The target was a nucleotidyltransferase from Burkholderiales.

Target sequence: MTSTTLDNLVRIGKLKSQPPSRGEFESLLNLARTLLVTVTDSKGMATESQFVLAYDAAHAASRAALRAFGYRSEDRYLVFQCLEHTIGWPPEKWRILDTCHRRRNAAEYEGNVDLPASLTAELVGLTAELIDSASGLDHMLPSD

Starting minibinder: GPSRPVTRAERREIRRLRRAARRIARFLRRRARELRRIGGQDDKLHLISSAFLLIAMLMASEDPDRVRQYLKAIEAILPAVV

In silico complex, binder last:
Amino acid sequence: MTSTTLDNLVRIGKLKSQPPSRGEFESLLNLARTLLVTVTDSKGMATESQFVLAYDAAHAASRAALRAFGYRSEDRYLVFQCLEHTIGWPPEKWRILDTCHRRRNAAEYEGNVDLPASLTAELVGLTAELIDSASGLDHMLPSD
Amino acid sequence: GPSRPVTRAERREIRRLRRAARRIARFLRRRARELRRIGGQDDKLHLISSAFLLIAMLMASEDPDRVRQYLKAIEAILPAVV
Repeated sequence: MTSTTLDNLVRIGKLKSQPPSRGEFESLLNLARTLLVTVTDSKGMATESQFVLAYDAAHAASRAALRAFGYRSEDRYLVFQCLEHTIGWPPEKWRILDTCHRRRNAAEYEGNVDLPASLTAELVGLTAELIDSASGLDHMLPSD
Repeated sequence: GPSRPVTRAERREIRRLRRAARRIARFLRRRARELRRIGGQDDKLHLISSAFLLIAMLMASEDPDRVRQYLKAIEAILPAVV
């Protein structure tokens, strides 16, 4: 099921198979946690800055989840889709991150910063949940 | 500003941390140019953009707790972009 789906993505060149690395997993989670804490502790941070940092935190935690399962993605969009197979998020949940991705790209590509405060708050909350769920994958990593 | 006066030691620390952030900024500028030449490194370039945002916030802050937190976040980005 999940392993078969991820292995199929390797077969078509969308993912790489790579043994889990505890150091990389921990580094990605540390990055995600540190970015999110910076957002939540920084009173008066502009909405656009909160969005960008929280988005990067979500992406790092999603990569950590994928790395715990022994895969790596070069495709920025695919990492959120894989949350269905790494932490069991249903499509309606990980698609919120996909929406955030499209909004961030539109802002960067077109210079439009239409990043609603409600979407940004939702992203911050989802990112906290994602980090917690990805942290639960620690048991899959080799002991050192 | 901060909820209490910043001590002389804290001002020296802020200056030290700002110098460290400027060194990181120089490295990140070089690294971003390399990544653009390689192509297909968008996730790393986005993290570098976030690091520059954090550096700007660090330089604008006179609160030692915020300065420390911003540098911690900048340093957490580095392994992902080297």

Every structure and binding outcome here was predicted, and none was measured.

## Position 66

The first mutant changed binder arginine 66 to phenylalanine, on helix 3, where the arginine lay against target Ser42. Think of this as a predicted upgrade to binding, and it became the working design. Phenylalanine touched the same serine, so the benefit may have come from removing a positive charge near target Lys43.

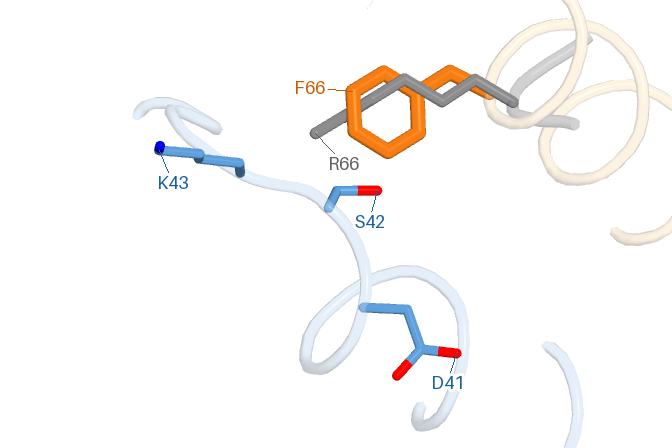
Arginine 66 (gray) to phenylalanine (orange), with target Asp41, Ser42 and Lys43 (blue). Only one of the repeated predictions is pictured each time, with dashes for its possible hydrogen bonds; the discussion ignores those that don't recur across predictions.

## Position 73

Next came alanine 73 to serine, where helix 3 grazed target Thr34, Leu35 and Thr38. Predicted engagement was comparable, and a tie always left the working design in place. Serine hydrogen-bonded to Thr38 and the Thr34 backbone, perhaps only repaying the cost of taking its hydroxyl out of water.

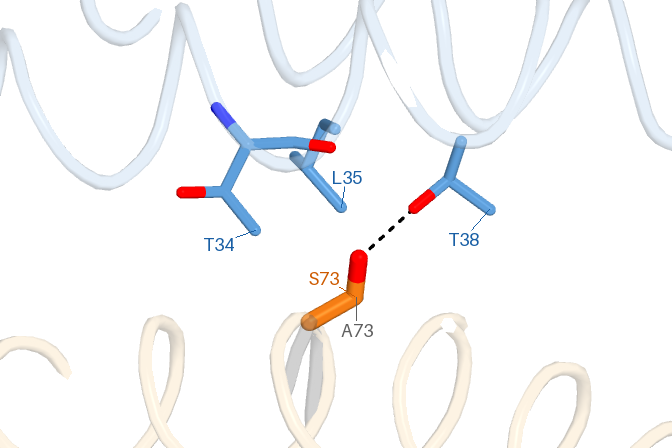
Alanine 73 to serine, with target Thr34, Leu35 and Thr38.

## Positions 46 and 47

On helix 2, histidine 46 went to tyrosine and leucine 47 to histidine. The original histidine had hydrogen-bonded to target Arg76 and Arg104, while the leucine contacted Leu31 and Asp56. This mutant was predicted to perform worse than the working design and was dropped. The new rings reached other target residues, including His59 and Ser27, and binder Asp43 switched its salt bridge from target Arg76 to Arg63, apparently a poor trade.

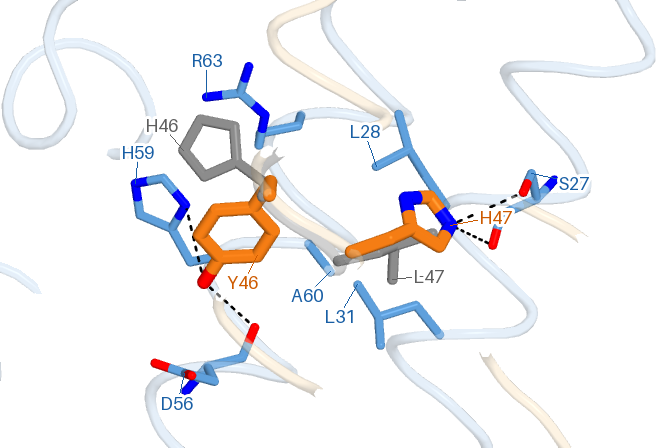
Histidine 46 to tyrosine and leucine 47 to histidine, poses overlaid, with target Ser27 and His59.

## Positions 73 and 76

Alanine 73 to tyrosine and alanine 76 to phenylalanine altered two residues facing target Thr34, the second also resting on Leu31. Together they were predicted to make a far looser binder. No reliable pose emerged, though two rings may simply have been too bulky here.

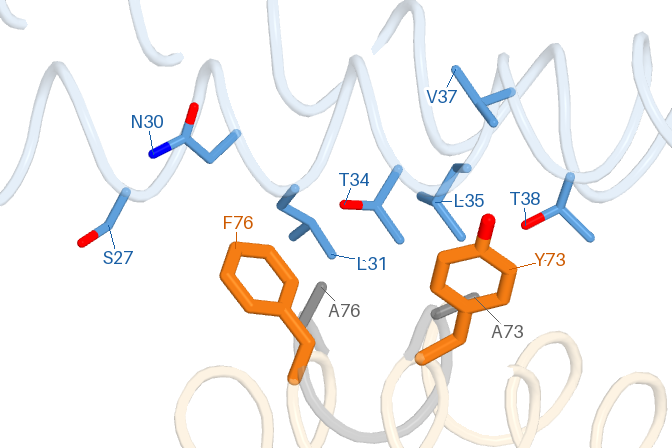
Alanine 73 to tyrosine and alanine 76 to phenylalanine, with target Leu31 and Thr34.

## Positions 42 and 47

Aspartate 42 to tyrosine came with leucine 47 to valine. The aspartate had touched target Arg76, and the leucine Leu31 and Asp56. With both built in, the target was expected to find a far looser partner. Tyrosine met target Glu74 and valine scarcely reached the leucine's partners, so lost charge, lost packing or both could have mattered.

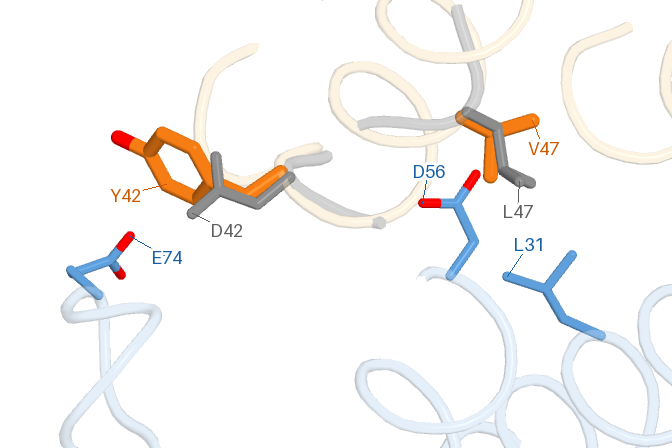
Aspartate 42 to tyrosine and leucine 47 to valine, poses overlaid, with target Leu31, Asp56 and Glu74.

## Positions 46 and 76

Histidine 46 to glutamine, beside target Arg76 and Arg104, was paired with alanine 76 to serine, against target Leu31 and Thr34. This amounted to a large predicted downgrade. Glutamine kept only packing against Arg76, serine found no stable partner, and binder Gln69 left target Thr38. Both helices seemed to lose their hold.

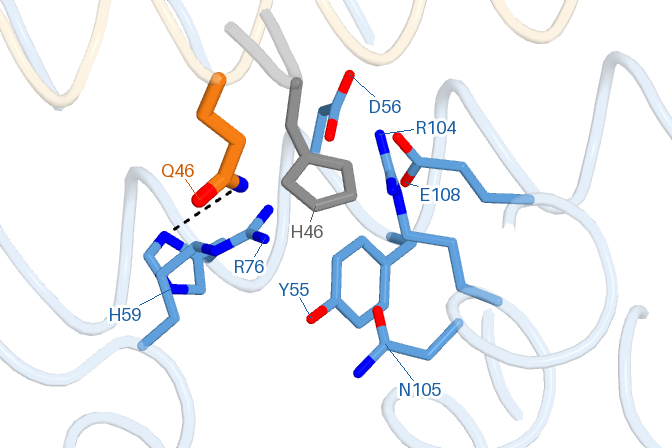
Histidine 46 to glutamine, with target Arg76 and Arg104.

## Position 46

Histidine 46 to lysine, alone, replaced the ring bonded to those two target arginines. Computed engagement matched the working design's. Lysine brought positive charge close to both, but lay along Arg104 and hydrogen-bonded to target Asn105, which may have offset the repulsion.

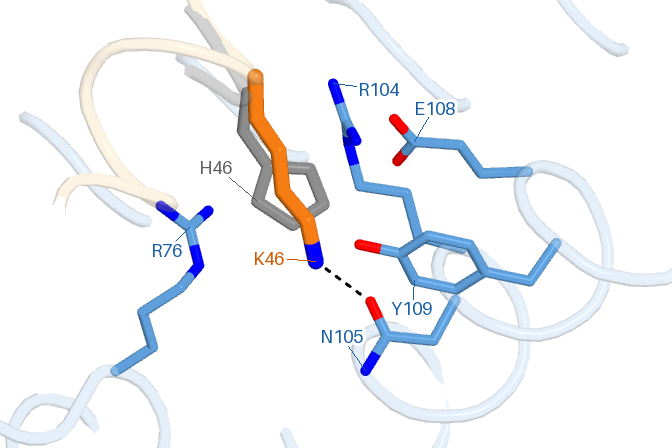
Histidine 46 to lysine, with target Arg76, Arg104 and Asn105.

## Positions 66 and 80

Phenylalanine 66 to leucine accompanied alanine 80 to glutamine. The ring had rested on target Ser42, while the alanine, late in helix 3, just brushed Leu31. This mutant performed better in prediction and became the working design. Leucine kept the serine contact, and glutamine hydrogen-bonded to target Ser27 and leaned on Leu28. That added reach plausibly helped, though neither mutation was tested alone.

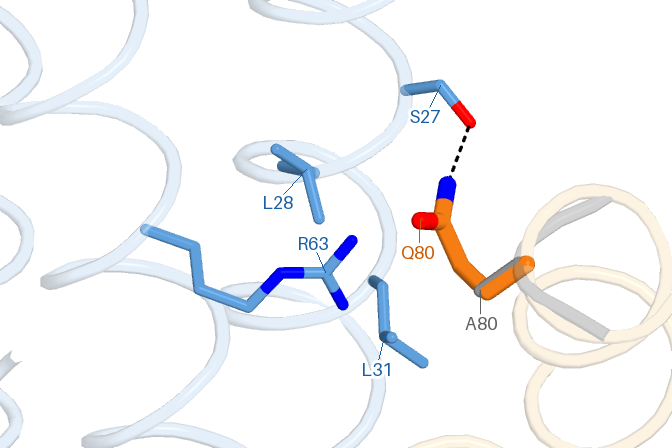
Alanine 80 to glutamine, with target Ser27 and Leu28.

## Position 66 again

Leucine 66 to asparagine put a polar group against target Ser42. The modelled binder was neither tighter nor looser. Asparagine kept that contact and hydrogen-bonded to the target's Lys43 backbone, while binder Tyr70 lost its bond to Ser42. Position 66 apparently did not need to be hydrophobic.

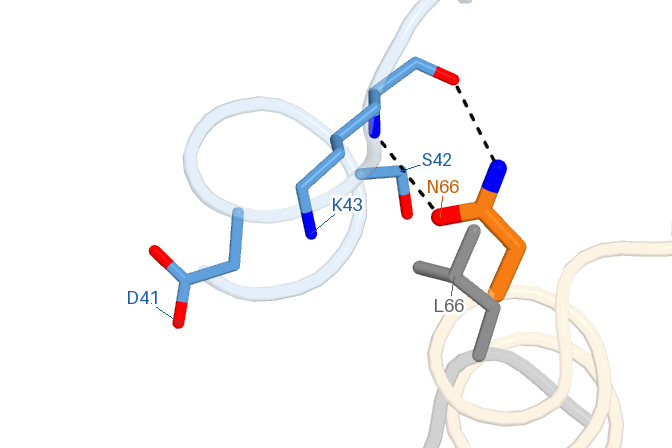
Leucine 66 to asparagine, with target Ser42 and Lys43.

## Positions 69 and 80

Glutamine 69 to arginine and glutamine 80 to histidine replaced hydrogen-bond partners of target Thr38 and Ser27, respectively. The target was predicted to hold this mutant about equally well. Arginine formed a salt bridge with target Asp41 and histidine still bonded to Ser27, but contacts lost by binder Tyr70 and Lys72 may have cancelled any gain.

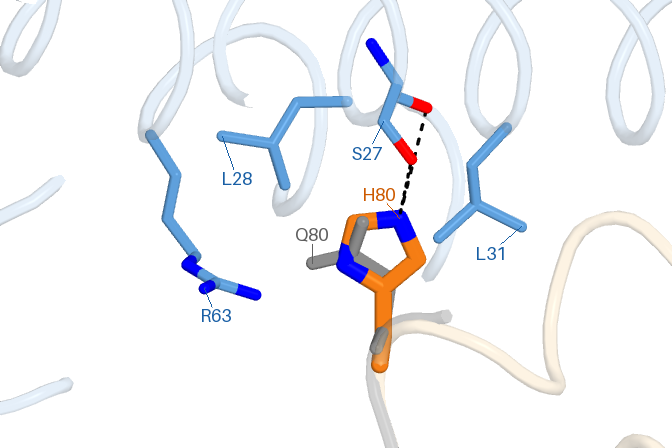
Glutamine 80 to histidine, with target Ser27, Leu28 and Leu31.

## Positions 47 and 72

Leucine 47 to isoleucine, against target Leu31 and Asp56, came with lysine 72 to glutamine, against target Thr34. Consider this pair a predicted downgrade. Isoleucine kept the same neighbours, but glutamine hardly reached Thr34, and binder Gln69 lost its hydrogen bond to target Thr38. Either altered branching or a loosened helix 3 could have been responsible.

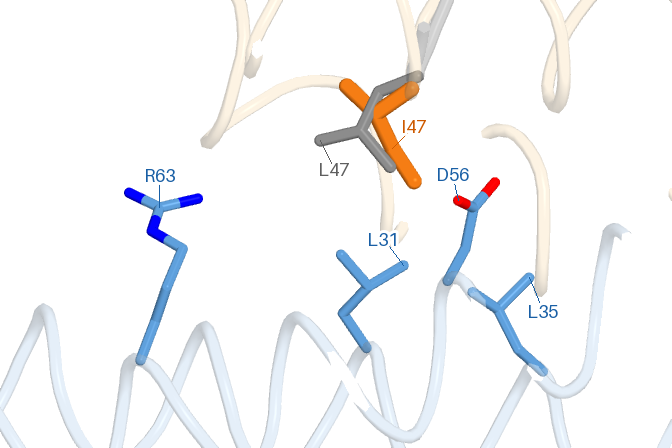
Leucine 47 to isoleucine, with target Leu31 and Asp56.

## Positions 50 and 76

Serine 50 to proline was combined with alanine 76 to glutamate. The serine had hydrogen-bonded to target Asp56 and Arg104, and the alanine sat against Leu31 and Thr34. Predicted engagement fell sharply. Proline gave up both bonds and probably strained helix 2, while glutamate pressed a charge against hydrophobic Leu31. Either could have been costly.

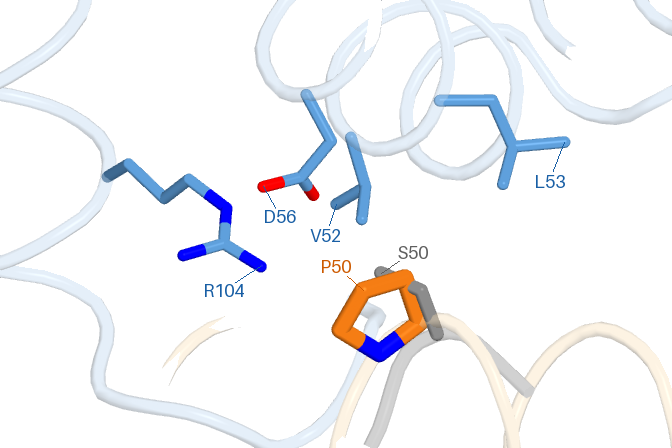
Serine 50 to proline, with target Asp56 and Arg104.

## Positions 70 and 76

Tyrosine 70 to histidine came with alanine 76 to glycine. Tyrosine had contacted target Thr38 and Ser42, and alanine Leu31 and Thr34. The mutant was computed to perform on par with the working design. Histidine bonded to target Ser49 and glycine skimmed Leu35 and Thr38, but in a different pose, so this said little about glycine in the original arrangement.

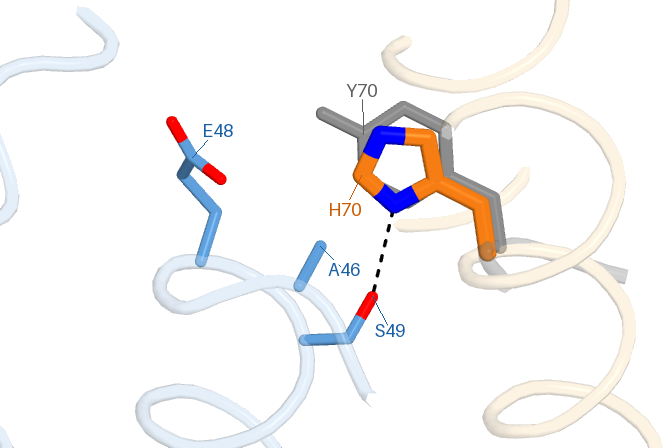
Tyrosine 70 to histidine, poses overlaid, with target Ser49.

## Positions 46 and 53

Histidine 46 to glutamine returned, now with leucine 53 to valine. Histidine had engaged target Arg76, Arg104 and Glu108, and leucine the target's Ser49 and Leu53. Predicted binding was neither tighter nor looser. Valine made little contact, but glutamine hydrogen-bonded to target Arg76 and Asn105. That tolerance cast suspicion on binder Ser76 in the earlier pairing, although the working design had since changed.

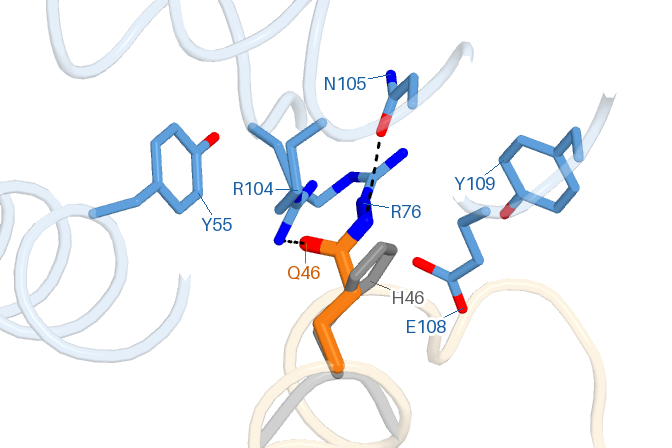
Histidine 46 to glutamine, with target Arg76, Arg104 and Asn105.

## Positions 46 and 54

Histidine 46 to asparagine, at that same charged patch, joined leucine 54 to phenylalanine, against target Leu53. Given both, the target was expected to find a looser partner. The pose changed, with phenylalanine covering target Ser49, Val52 and Leu53 and asparagine scarcely touching anything. Perhaps asparagine was too short, or the ring displaced helix 2.

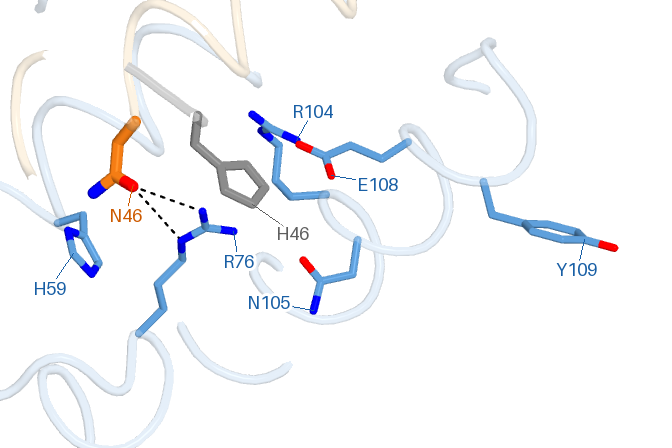
Histidine 46 to asparagine, with target His59, Arg76 and Arg104.

## Positions 43 and 46

Aspartate 43 to leucine and histidine 46 to tryptophan changed two neighbours of target Arg76, the first its salt-bridge partner. Think of these as neutral for predicted binding. Leucine contacted target His59, Arg63 and Arg76, while tryptophan spread across Tyr55, Arg76, His101 and Arg104. Broader packing apparently compensated for the lost polar bonds.

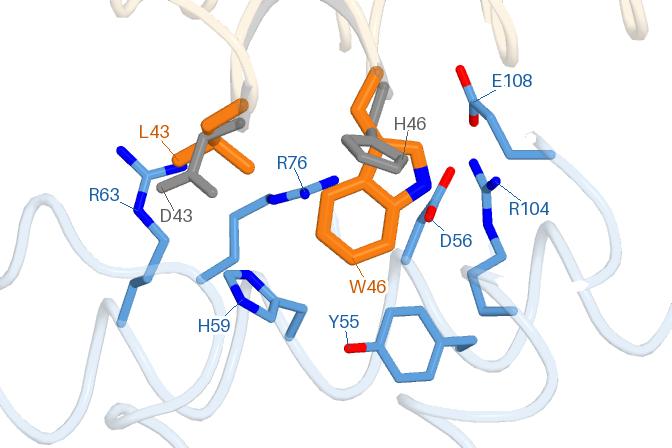
Aspartate 43 to leucine and histidine 46 to tryptophan, with target Tyr55, His59 and Arg76.

## Positions 73 and 76 again

Alanine 73 to tryptophan and alanine 76 to phenylalanine revisited the methyl groups facing target Thr34. Modelled engagement was greatly reduced. Again there was no dependable pose, consistent with too little room for paired rings between the helices.

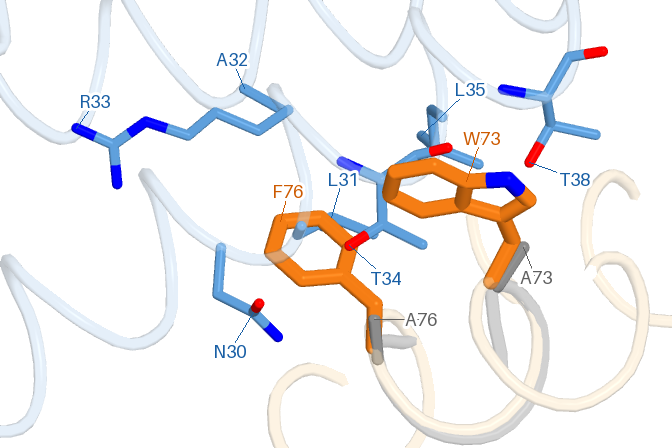
Alanine 73 to tryptophan and alanine 76 to phenylalanine, laid onto the earlier pose, with target Leu31 and Thr34.

## Positions 54 and 77

Leucine 54 to tyrosine and isoleucine 77 to alanine altered contacts with target Leu53 and Leu31, respectively. In prediction, this mutant fared worse than the working design. Tyrosine hydrogen-bonded to target Asp56, but alanine nearly lost Leu31, and the pose shifted, separating binder Asp43 from target Arg76. The new bond seemingly could not repay the disturbed fit.

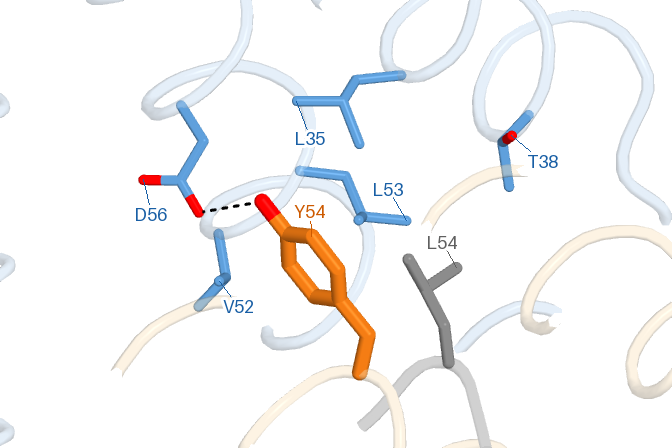
Leucine 54 to tyrosine, with target Leu35, Leu53 and Asp56.

## Positions 66 and 70

Leucine 66 to glutamate came with tyrosine 70 to phenylalanine. Both old residues had touched target Ser42, with tyrosine hydrogen-bonding to it and also resting on Thr38. The pair made a tighter predicted binder and was kept. Phenylalanine retained Thr38, while glutamate only brushed Ser42 and target Lys43. Attraction to that lysine was possible, but the contacts did not explain the gain.

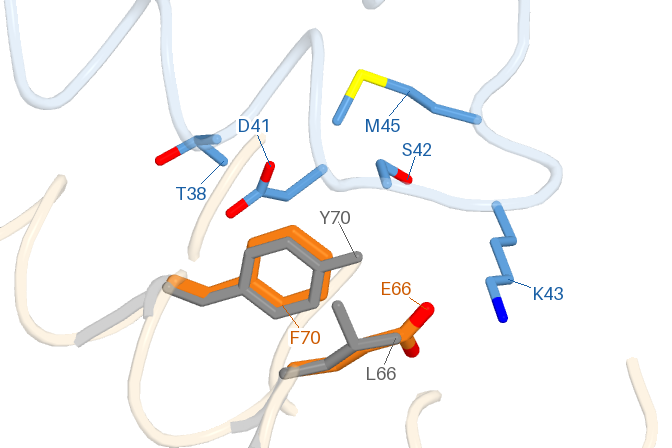
Leucine 66 to glutamate and tyrosine 70 to phenylalanine, with target Thr38, Ser42 and Lys43.

## What the target wanted

That mutant, carrying Glu66, Phe70 and Gln80, was the best overall, with a confidently modelled interface and far better predicted binding than the start.

Final sequence: GPSRPVTRAERREIRRLRRAARRIARFLRRRARELRRIGGQDDKLHLISSAFLLIAMLMASEDPDEVRQFLKAIEAILPQVV

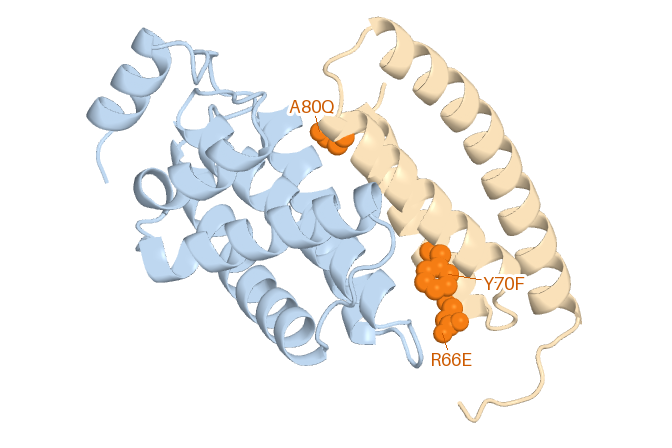
The final complex, with the target pale blue, the binder pale orange and side chains that differ from the start as orange spheres.

On binder helix 2, the predictions favored Leu47 against target Leu31, Ser50 bonding to target Asp56 and Arg104, and Leu54 against target Leu53. Binder Asp43 and His46 engaged target Arg76, though position 46 also accepted lysine and, in certain pairings, glutamine or tryptophan.

On binder helix 3, they favored small residues at 73 and 76, phenylalanine at 70 against target Thr38, and a hydrogen-bonding side chain at 80 that reached target Ser27. Position 66 did better neutral or acidic than as arginine.

The warnings all came from paired mutations, so individual blame remained uncertain. The predictions favored avoiding rings at both 73 and 76, polar residues at 76, proline at 50, aromatics at 54, a shortened Ile77 and replacements for Leu47.